# Redesigning an antibody Fv against a HicB family protein

The starting design is an antibody Fv that rests, through heavy-chain loops CDR-H1 and CDR-H3, against a helix and neighbouring loop of its target, a HicB family protein from Actinomycetes. All structures and binding effects here are computed, not measured.

Target sequence: MSMNTSVIVNHYSYRVQWSAEDGEYVGTCAELPGLSWLDESPAKTLNGIQKVAGEAVADMEANGGKIPEPYGPLFV

Starting design: VH: QVQLVQSGAEVKKPGASVKVSCKASGYISKFDLIHWVRQAPGQGLEWMGYIELRNGRTKYNEKFRGKATMTSDTSASTAYMELSSLRSDDTAVYYCARSRVYNPAFDYWGQGTTVTVSS VL: DIVMTQSPSTLSASVGDRVTITCKASQDISNYLAWYQQKPGKAPKLLISDADSLESGVPSRFSGSGSGTEFTLTISSLQPDDFATYFCQQYKDTPFTFGQGTKLEIK

The predicted pose of the binder on its target:
Amino acid sequence: MSMNTSVIVNHYSYRVQWSAEDGEYVGTCAELPGLSWLDESPAKTLNGIQKVAGEAVADMEANGGKIPEPYGPLFV
Amino acid sequence: QVQLVQSGAEVKKPGASVKVSCKASGYISKFDLIHWVRQAPGQGLEWMGYIELRNGRTKYNEKFRGKATMTSDTSASTAYMELSSLRSDDTAVYYCARSRVYNPAFDYWGQGTTVTVSS
Amino acid sequence: DIVMTQSPSTLSASVGDRVTITCKASQDISNYLAWYQQKPGKAPKLLISDADSLESGVPSRFSGSGSGTEFTLTISSLQPDDFATYFCQQYKDTPFTFGQGTKLEIK
Repeated sequence: MSMNTSVIVNHYSYRVQWSAEDGEYVGTCAELPGLSWLDESPAKTLNGIQKVAGEAVADMEANGGKIPEPYGPLFV
Repeated sequence: QVQLVQSGAEVKKPGASVKVSCKASGYISKFDLIHWVRQAPGQGLEWMGYIELRNGRTKYNEKFRGKATMTSDTSASTAYMELSSLRSDDTAVYYCARSRVYNPAFDYWGQGTTVTVSS
Repeated sequence: DIVMTQSPSTLSASVGDRVTITCKASQDISNYLAWYQQKPGKAPKLLISDADSLESGVPSRFSGSGSGTEFTLTISSLQPDDFATYFCQQYKDTPFTFGQGTKLEIK
């Protein structure tokens, strides 16, 4: 993963929510809507979804995919 | 480029089981999903579920839960779908198709496997 | 389940015609819609993803538009190779669902 790509992933919009169905926290990334990470605490969940987002962007780079732009601070 | 090659046609009697394979080659990623899609004769397309290659997790269309079982062998880049307790109305062409988890359109499809269930 | 409804079910047209196929979703699917072409005895082929993104290798006469609940596939100048059945498919939520198909026939 390139230096610019690592910065982009750090600027993505992440959400951590409790999932009663799964009995765990679910992390999601707004810019990568098919991606999720489940973990036992909010902190672990955020770390997990950020890590897997980096791996997904690296996969996109390797396969010529278009890397989504961060929505930025005005995303609500 | 990705290619999906499915196992050959099957003729089965009611009550039997069948296991269809889908071997992927080319640029395979752990972020790939392998989907299964049914098309009965003269009918449209019906999504049956997927398996995530990175973790083996499955998601089923509830209509096919208990009928279909999806598995994978990641080292062989192969996904499987087993249909149990076959009935004549399970006669259809079964496709596998690839998407990425972050881009779920089905960009590559297998050639299809015809399963015929007859007495 | 999100129901996808295509219209028309059958469309007769001539080479050179401009044709439009519509697809309606029972709820908002944003732009998570794909269009597929299927010829008899063959697997479906992806034409368009994300409502309007043309797949590599697909002729530029194909285009898609729409968002939310209404989507269109347009073929600007019909060619002999385009006579097939067309399906829309949503991938917003599972179960992923297809429209019932539109058979495009030679007039």

Numbering runs sequentially along each chain. Heavy-chain F31 lies against target L35, V52, E55, A56 and D59. Heavy-chain S29 and Y102 hydrogen-bond to target D59, while heavy-chain K30 and R100 form salt bridges with target E55 and D59, respectively. Heavy-chain V101 covers target G34 and L35.

Each mutant is built on and compared with the baseline, the best design so far.

## Light-chain Y32M

In the model, does light-chain Y32M tighten or loosen the complex?

Result: Neither; predicted binding is about the same, and the baseline stays. This CDR-L1 tyrosine only grazes target P33, and methionine finds no lasting contact, so little seems at stake in this pose.

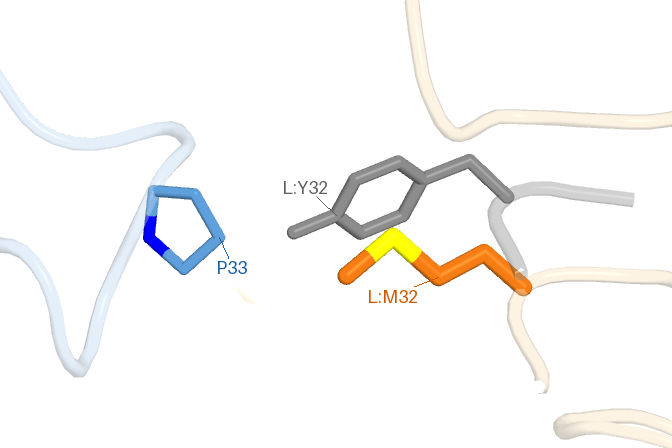
Light-chain Y32M is shown beside target P33, with the old side chain gray, the new one orange and the target blue. Dashes in these pictures mark polar contacts in a single prediction; some don't hold up in repeat predictions, and the text doesn't count them.

## Heavy-chain S29K and R57H

Are heavy-chain S29K and R57H likely to make the binder stickier?

Result: No, it is predicted to be far less sticky. The CDR-H1 serine had bonded to target D59, and the CDR-H2 arginine had brushed target L38. The mutant cannot be placed reliably, leaving the cause unclear.

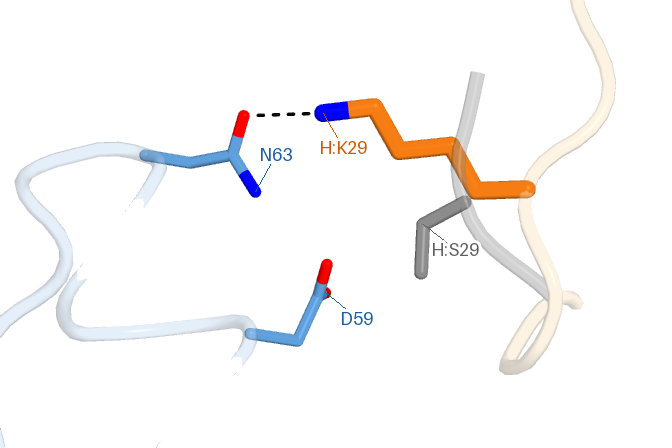
Heavy-chain S29K is shown with target D59 and N63.

## Heavy-chain T58V and Y102E

Do heavy-chain T58V and Y102E damage binding?

Result: They don't; predicted binding improves greatly, and both enter the baseline. Tyrosine had touched target A56 and M60 and bonded to D59; glutamate lies against target M60 and P68. Position 58, in CDR-H2, has no stable contact either way.

The pose shifts. Heavy-chain K30 loses its salt bridge, but heavy-chain L33 meets target G34, and heavy-chain E52 hydrogen-bonds to the side chain and backbone of target S36. This new seating may explain the gain, though neither change can be credited alone.

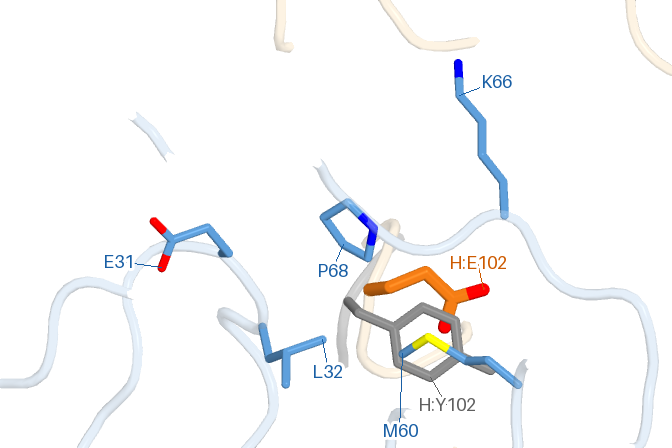
Heavy-chain Y102E is shown near target M60, K66 and P68, with the old binder laid onto the new pose.

## Heavy-chain S29Y and F31Y

Can the mutant with heavy-chain S29Y and F31Y out-bind the baseline?

Result: No, it falls far short in the prediction. Position 29 loses its hydrogen bond to target D59. Tyrosine at 31 adds one to target E55 but also leaves D59. The extra bulk may fit poorly against the helix.

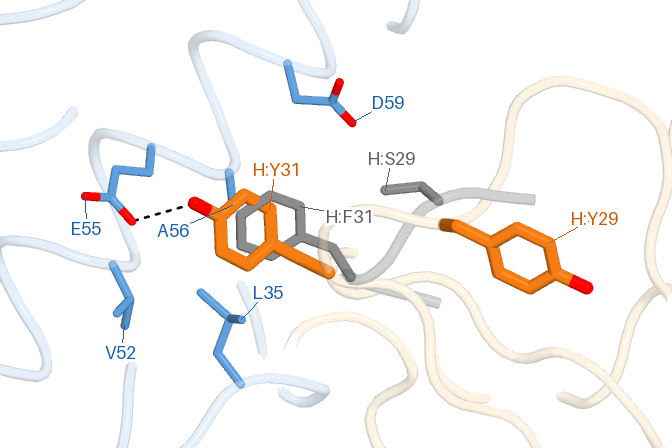
Heavy-chain F31Y and S29Y are shown with target L35, E55 and D59.

## Heavy-chain Y50F and R57K

A quick check on heavy-chain Y50F with R57K: gain, loss or wash?

Result: A large predicted loss. In the baseline, the arginine forms a salt bridge with target D22 and lies along S36 and L38; lysine keeps only L38. Position 50 loses a faint touch on target P33. Positive charge alone may not replace arginine's broad, flat tip.

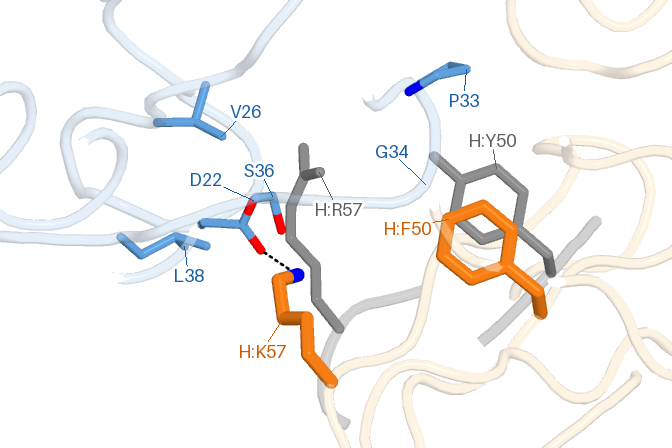
Heavy-chain R57K and Y50F are shown with target D22, P33, S36 and L38.

## Heavy-chain E52M and R54Y

Do heavy-chain E52M and R54Y tighten or loosen the modelled complex?

Result: They loosen it in the model. Both original CDR-H2 residues hydrogen-bond to target S36, and neither replacement does. Methionine still touches target L35, and tyrosine keeps target V52 and bonds to E55, apparently without compensating.

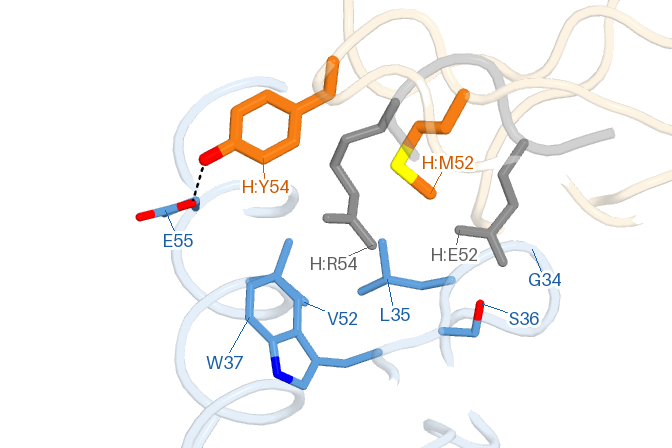
Heavy-chain R54Y and E52M are shown with target L35, S36, V52 and E55.

## Heavy-chain E102L and light-chain Y32F

Are heavy-chain E102L and light-chain Y32F likely to make the binder stickier?

Result: No, it is expected to be far less sticky. Leucine keeps target M60 and P68 but removes the charge. Phenylalanine lacks tyrosine's hydroxyl and loses the baseline's hydrogen bond to target Y71. Either change could be responsible.

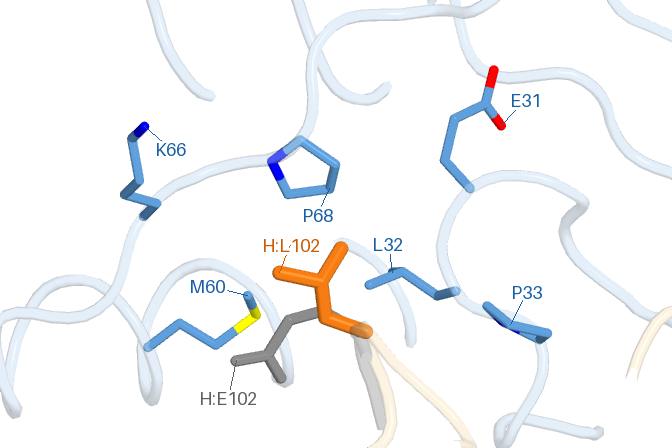
Heavy-chain E102L is shown with target M60, K66 and P68.

## Heavy-chain F31I and N55I

Do heavy-chain F31I and N55I damage binding?

Result: They do; predicted binding suffers. Isoleucine at 31 retains target L35 and A56 but misses E55 and D59, which the ring reached. At 55, in CDR-H2, a nonpolar side chain cannot renew asparagine's hydrogen bond to target S36. Both losses plausibly contribute.

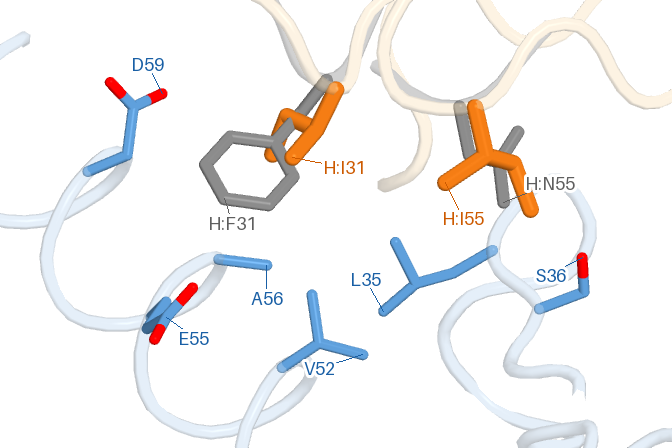
Heavy-chain F31I and N55I are shown with target L35, S36, A56 and D59.

## Heavy-chain R57Q

Can the heavy-chain R57Q mutant out-bind the baseline?

Result: No, it is predicted to fall short. Shorter, neutral glutamine gives up the salt bridge to target D22 and the packing against S36 and L38. This lone change indicates that the arginine itself matters.

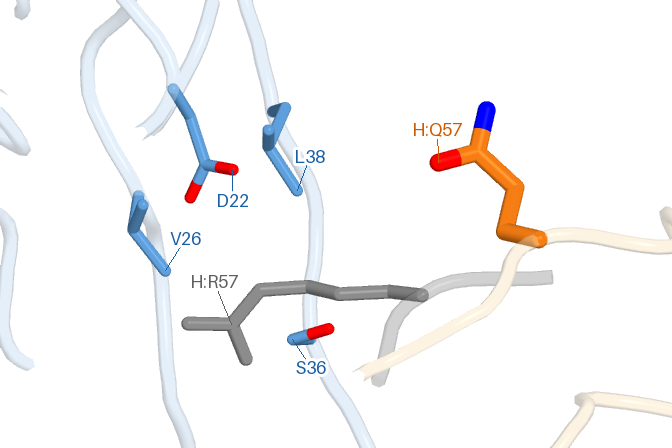
Heavy-chain R57Q is shown with target D22, S36 and L38.

## Heavy-chain E52D and E102D

Are heavy-chain E52D and E102D a gain, a loss or a wash?

Result: A large computed loss. Each side chain keeps its charge but shortens by one carbon. Position 52 lets go of target L35 and S36, while 102 keeps target M60 but loses P68. Reach appears to matter at one or both sites.

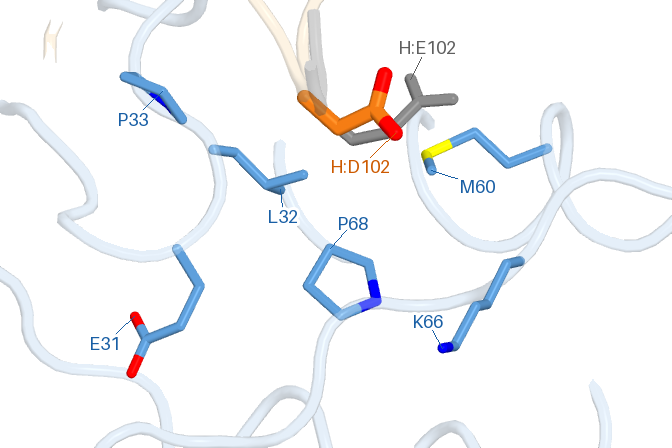
Heavy-chain E102D is shown with target M60 and P68.

## Heavy-chain R54F and E102V

Do heavy-chain R54F and E102V tighten or loosen the complex?

Result: They greatly loosen the modelled complex. Phenylalanine loses arginine's contacts with target V52 and the S36 backbone, although valine still meets target M60 and P68. The pose shifts and heavy-chain E52 also loses its bonds to target S36, suggesting a disrupted polar network.

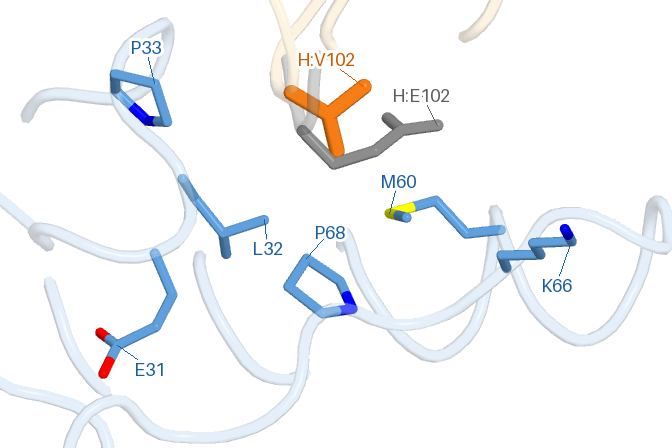
Heavy-chain E102V is shown with target M60 and P68.

## Heavy-chain S29L and V101L

Are heavy-chain S29L and V101L likely to make the binder stickier?

Result: No, far less sticky by prediction. Position 29 trades its bond to target D59 for contact with N63. Leucine at 101 keeps valine's contacts and adds target M60, yet heavy-chain E52 and R54 both lose their bonds to the target S36 backbone. Added packing seemingly cannot repay those hydrogen bonds.

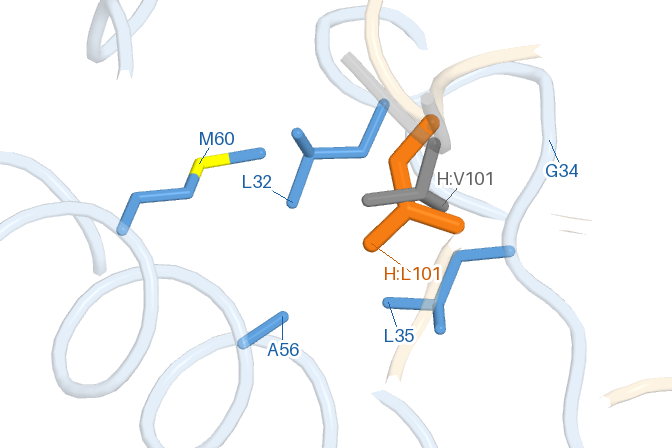
Heavy-chain V101L is shown with target L32, G34, L35 and M60.

## Heavy-chain R57W

Does heavy-chain R57W damage binding?

Result: It does; computed binding suffers. Tryptophan still lies along target S36 and L38, but offers target D22 a neutral hydrogen bond instead of a salt bridge. Charge pairing probably matters alongside packing.

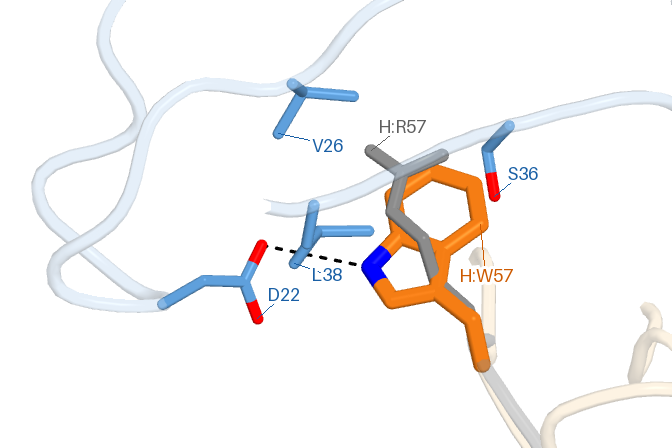
Heavy-chain R57W is shown with target D22, S36 and L38.

## Heavy-chain L33V

Can the heavy-chain L33V mutant out-bind the baseline?

Result: Yes, it is predicted to, and it becomes the baseline. Both side chains at this CDR-H1 position touch target G34. Heavy-chain N55 gains a bond to the target S36 backbone, while light-chain Y32 loses its bond to target Y71. The smaller valine may let CDR-H2 settle better.

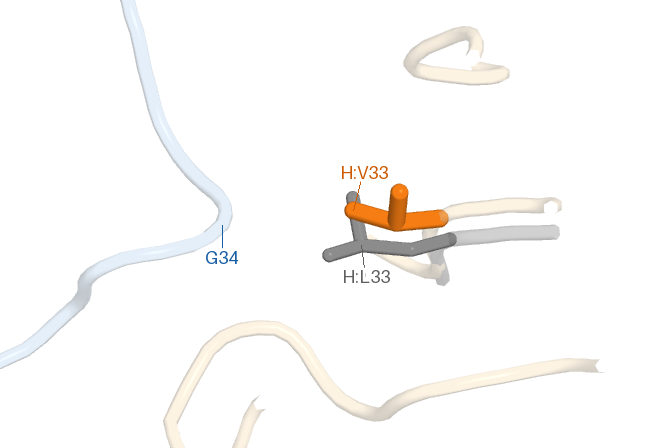
Heavy-chain L33V is shown with target G34.

## Heavy-chain F31N

A quick check on heavy-chain F31N: gain, loss or wash?

Result: A large predicted loss. Small, polar asparagine touches only target A56, abandoning L35, E55 and D59, and heavy-chain R54 loses its bond to target S36. This patch seems to need a broad hydrophobic face.

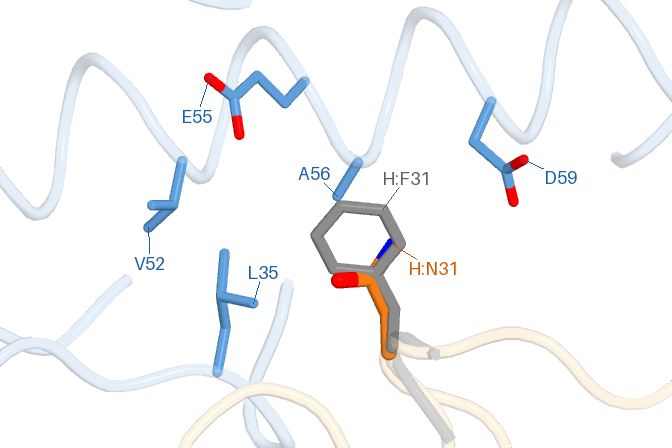
Heavy-chain F31N is shown with target L35, E55, A56 and D59.

## Heavy-chain E102F and P104L

Do heavy-chain E102F and P104L tighten or loosen the complex?

Result: They loosen it greatly in the model. In CDR-H3, position 102 keeps target M60 but trades P68 for L32 and A56, while 104 moves from target P33 to G34. The pose shifts, restoring the starting salt bridges but costing heavy-chain V33 its contact with target G34 and heavy-chain E52 its bond to the target S36 backbone, apparently a poor exchange.

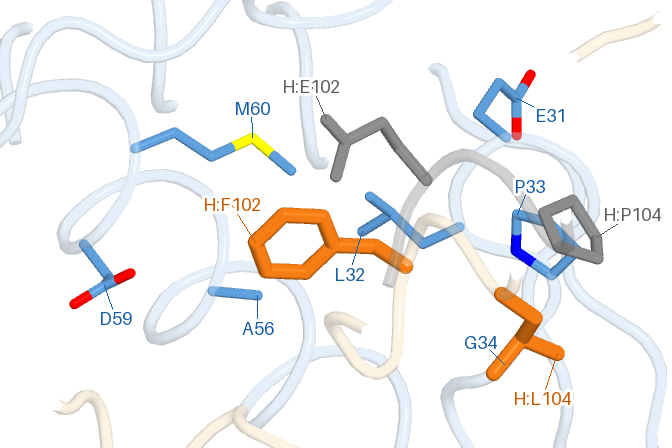
Heavy-chain E102F and P104L are shown with target L32, P33, G34 and M60.

## What this target wants from a binder

The best design carries heavy-chain L33V, T58V and Y102E. It is predicted to bind far better than the start, with a confidently modelled interface.

Final design: VH: QVQLVQSGAEVKKPGASVKVSCKASGYISKFDVIHWVRQAPGQGLEWMGYIELRNGRVKYNEKFRGKATMTSDTSASTAYMELSSLRSDDTAVYYCARSRVENPAFDYWGQGTTVTVSS VL: DIVMTQSPSTLSASVGDRVTITCKASQDISNYLAWYQQKPGKAPKLLISDADSLESGVPSRFSGSGSGTEFTLTISSLQPDDFATYFCQQYKDTPFTFGQGTKLEIK

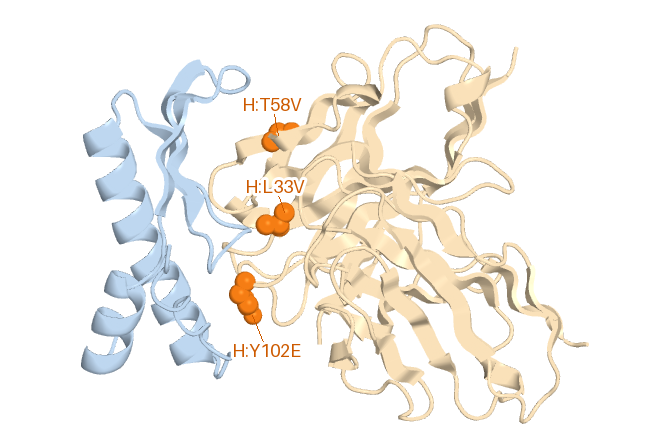
The final complex shows the target in pale blue and the binder in pale orange, with changed side chains as orange spheres.

The predictions favor a heavy-chain grip centred on target G34, L35 and S36. For packing, they favor phenylalanine at heavy-chain 31 and compact valines at 33 and 101, the latter bonding backbone to backbone with target G34. For polar contacts, they favor heavy-chain E52, R54 and N55 around target S36, heavy-chain R57 paired with target D22, and small heavy-chain S29 bonded to target D59. Heavy-chain K59 and R65 add salt bridges to target E21, though neither was varied.

Glutamate is favored at heavy-chain 102, beside target M60 and P68, for reasons the contacts do not fully explain. Among these positions, only heavy-chain 31, 33 and 57 were changed alone, so the other preferences are less certain.

The predictions argue against shortening both glutamates, replacing heavy-chain F31 or R57, enlarging heavy-chain S29, or trading hydrogen bonds around target S36 for hydrophobic bulk.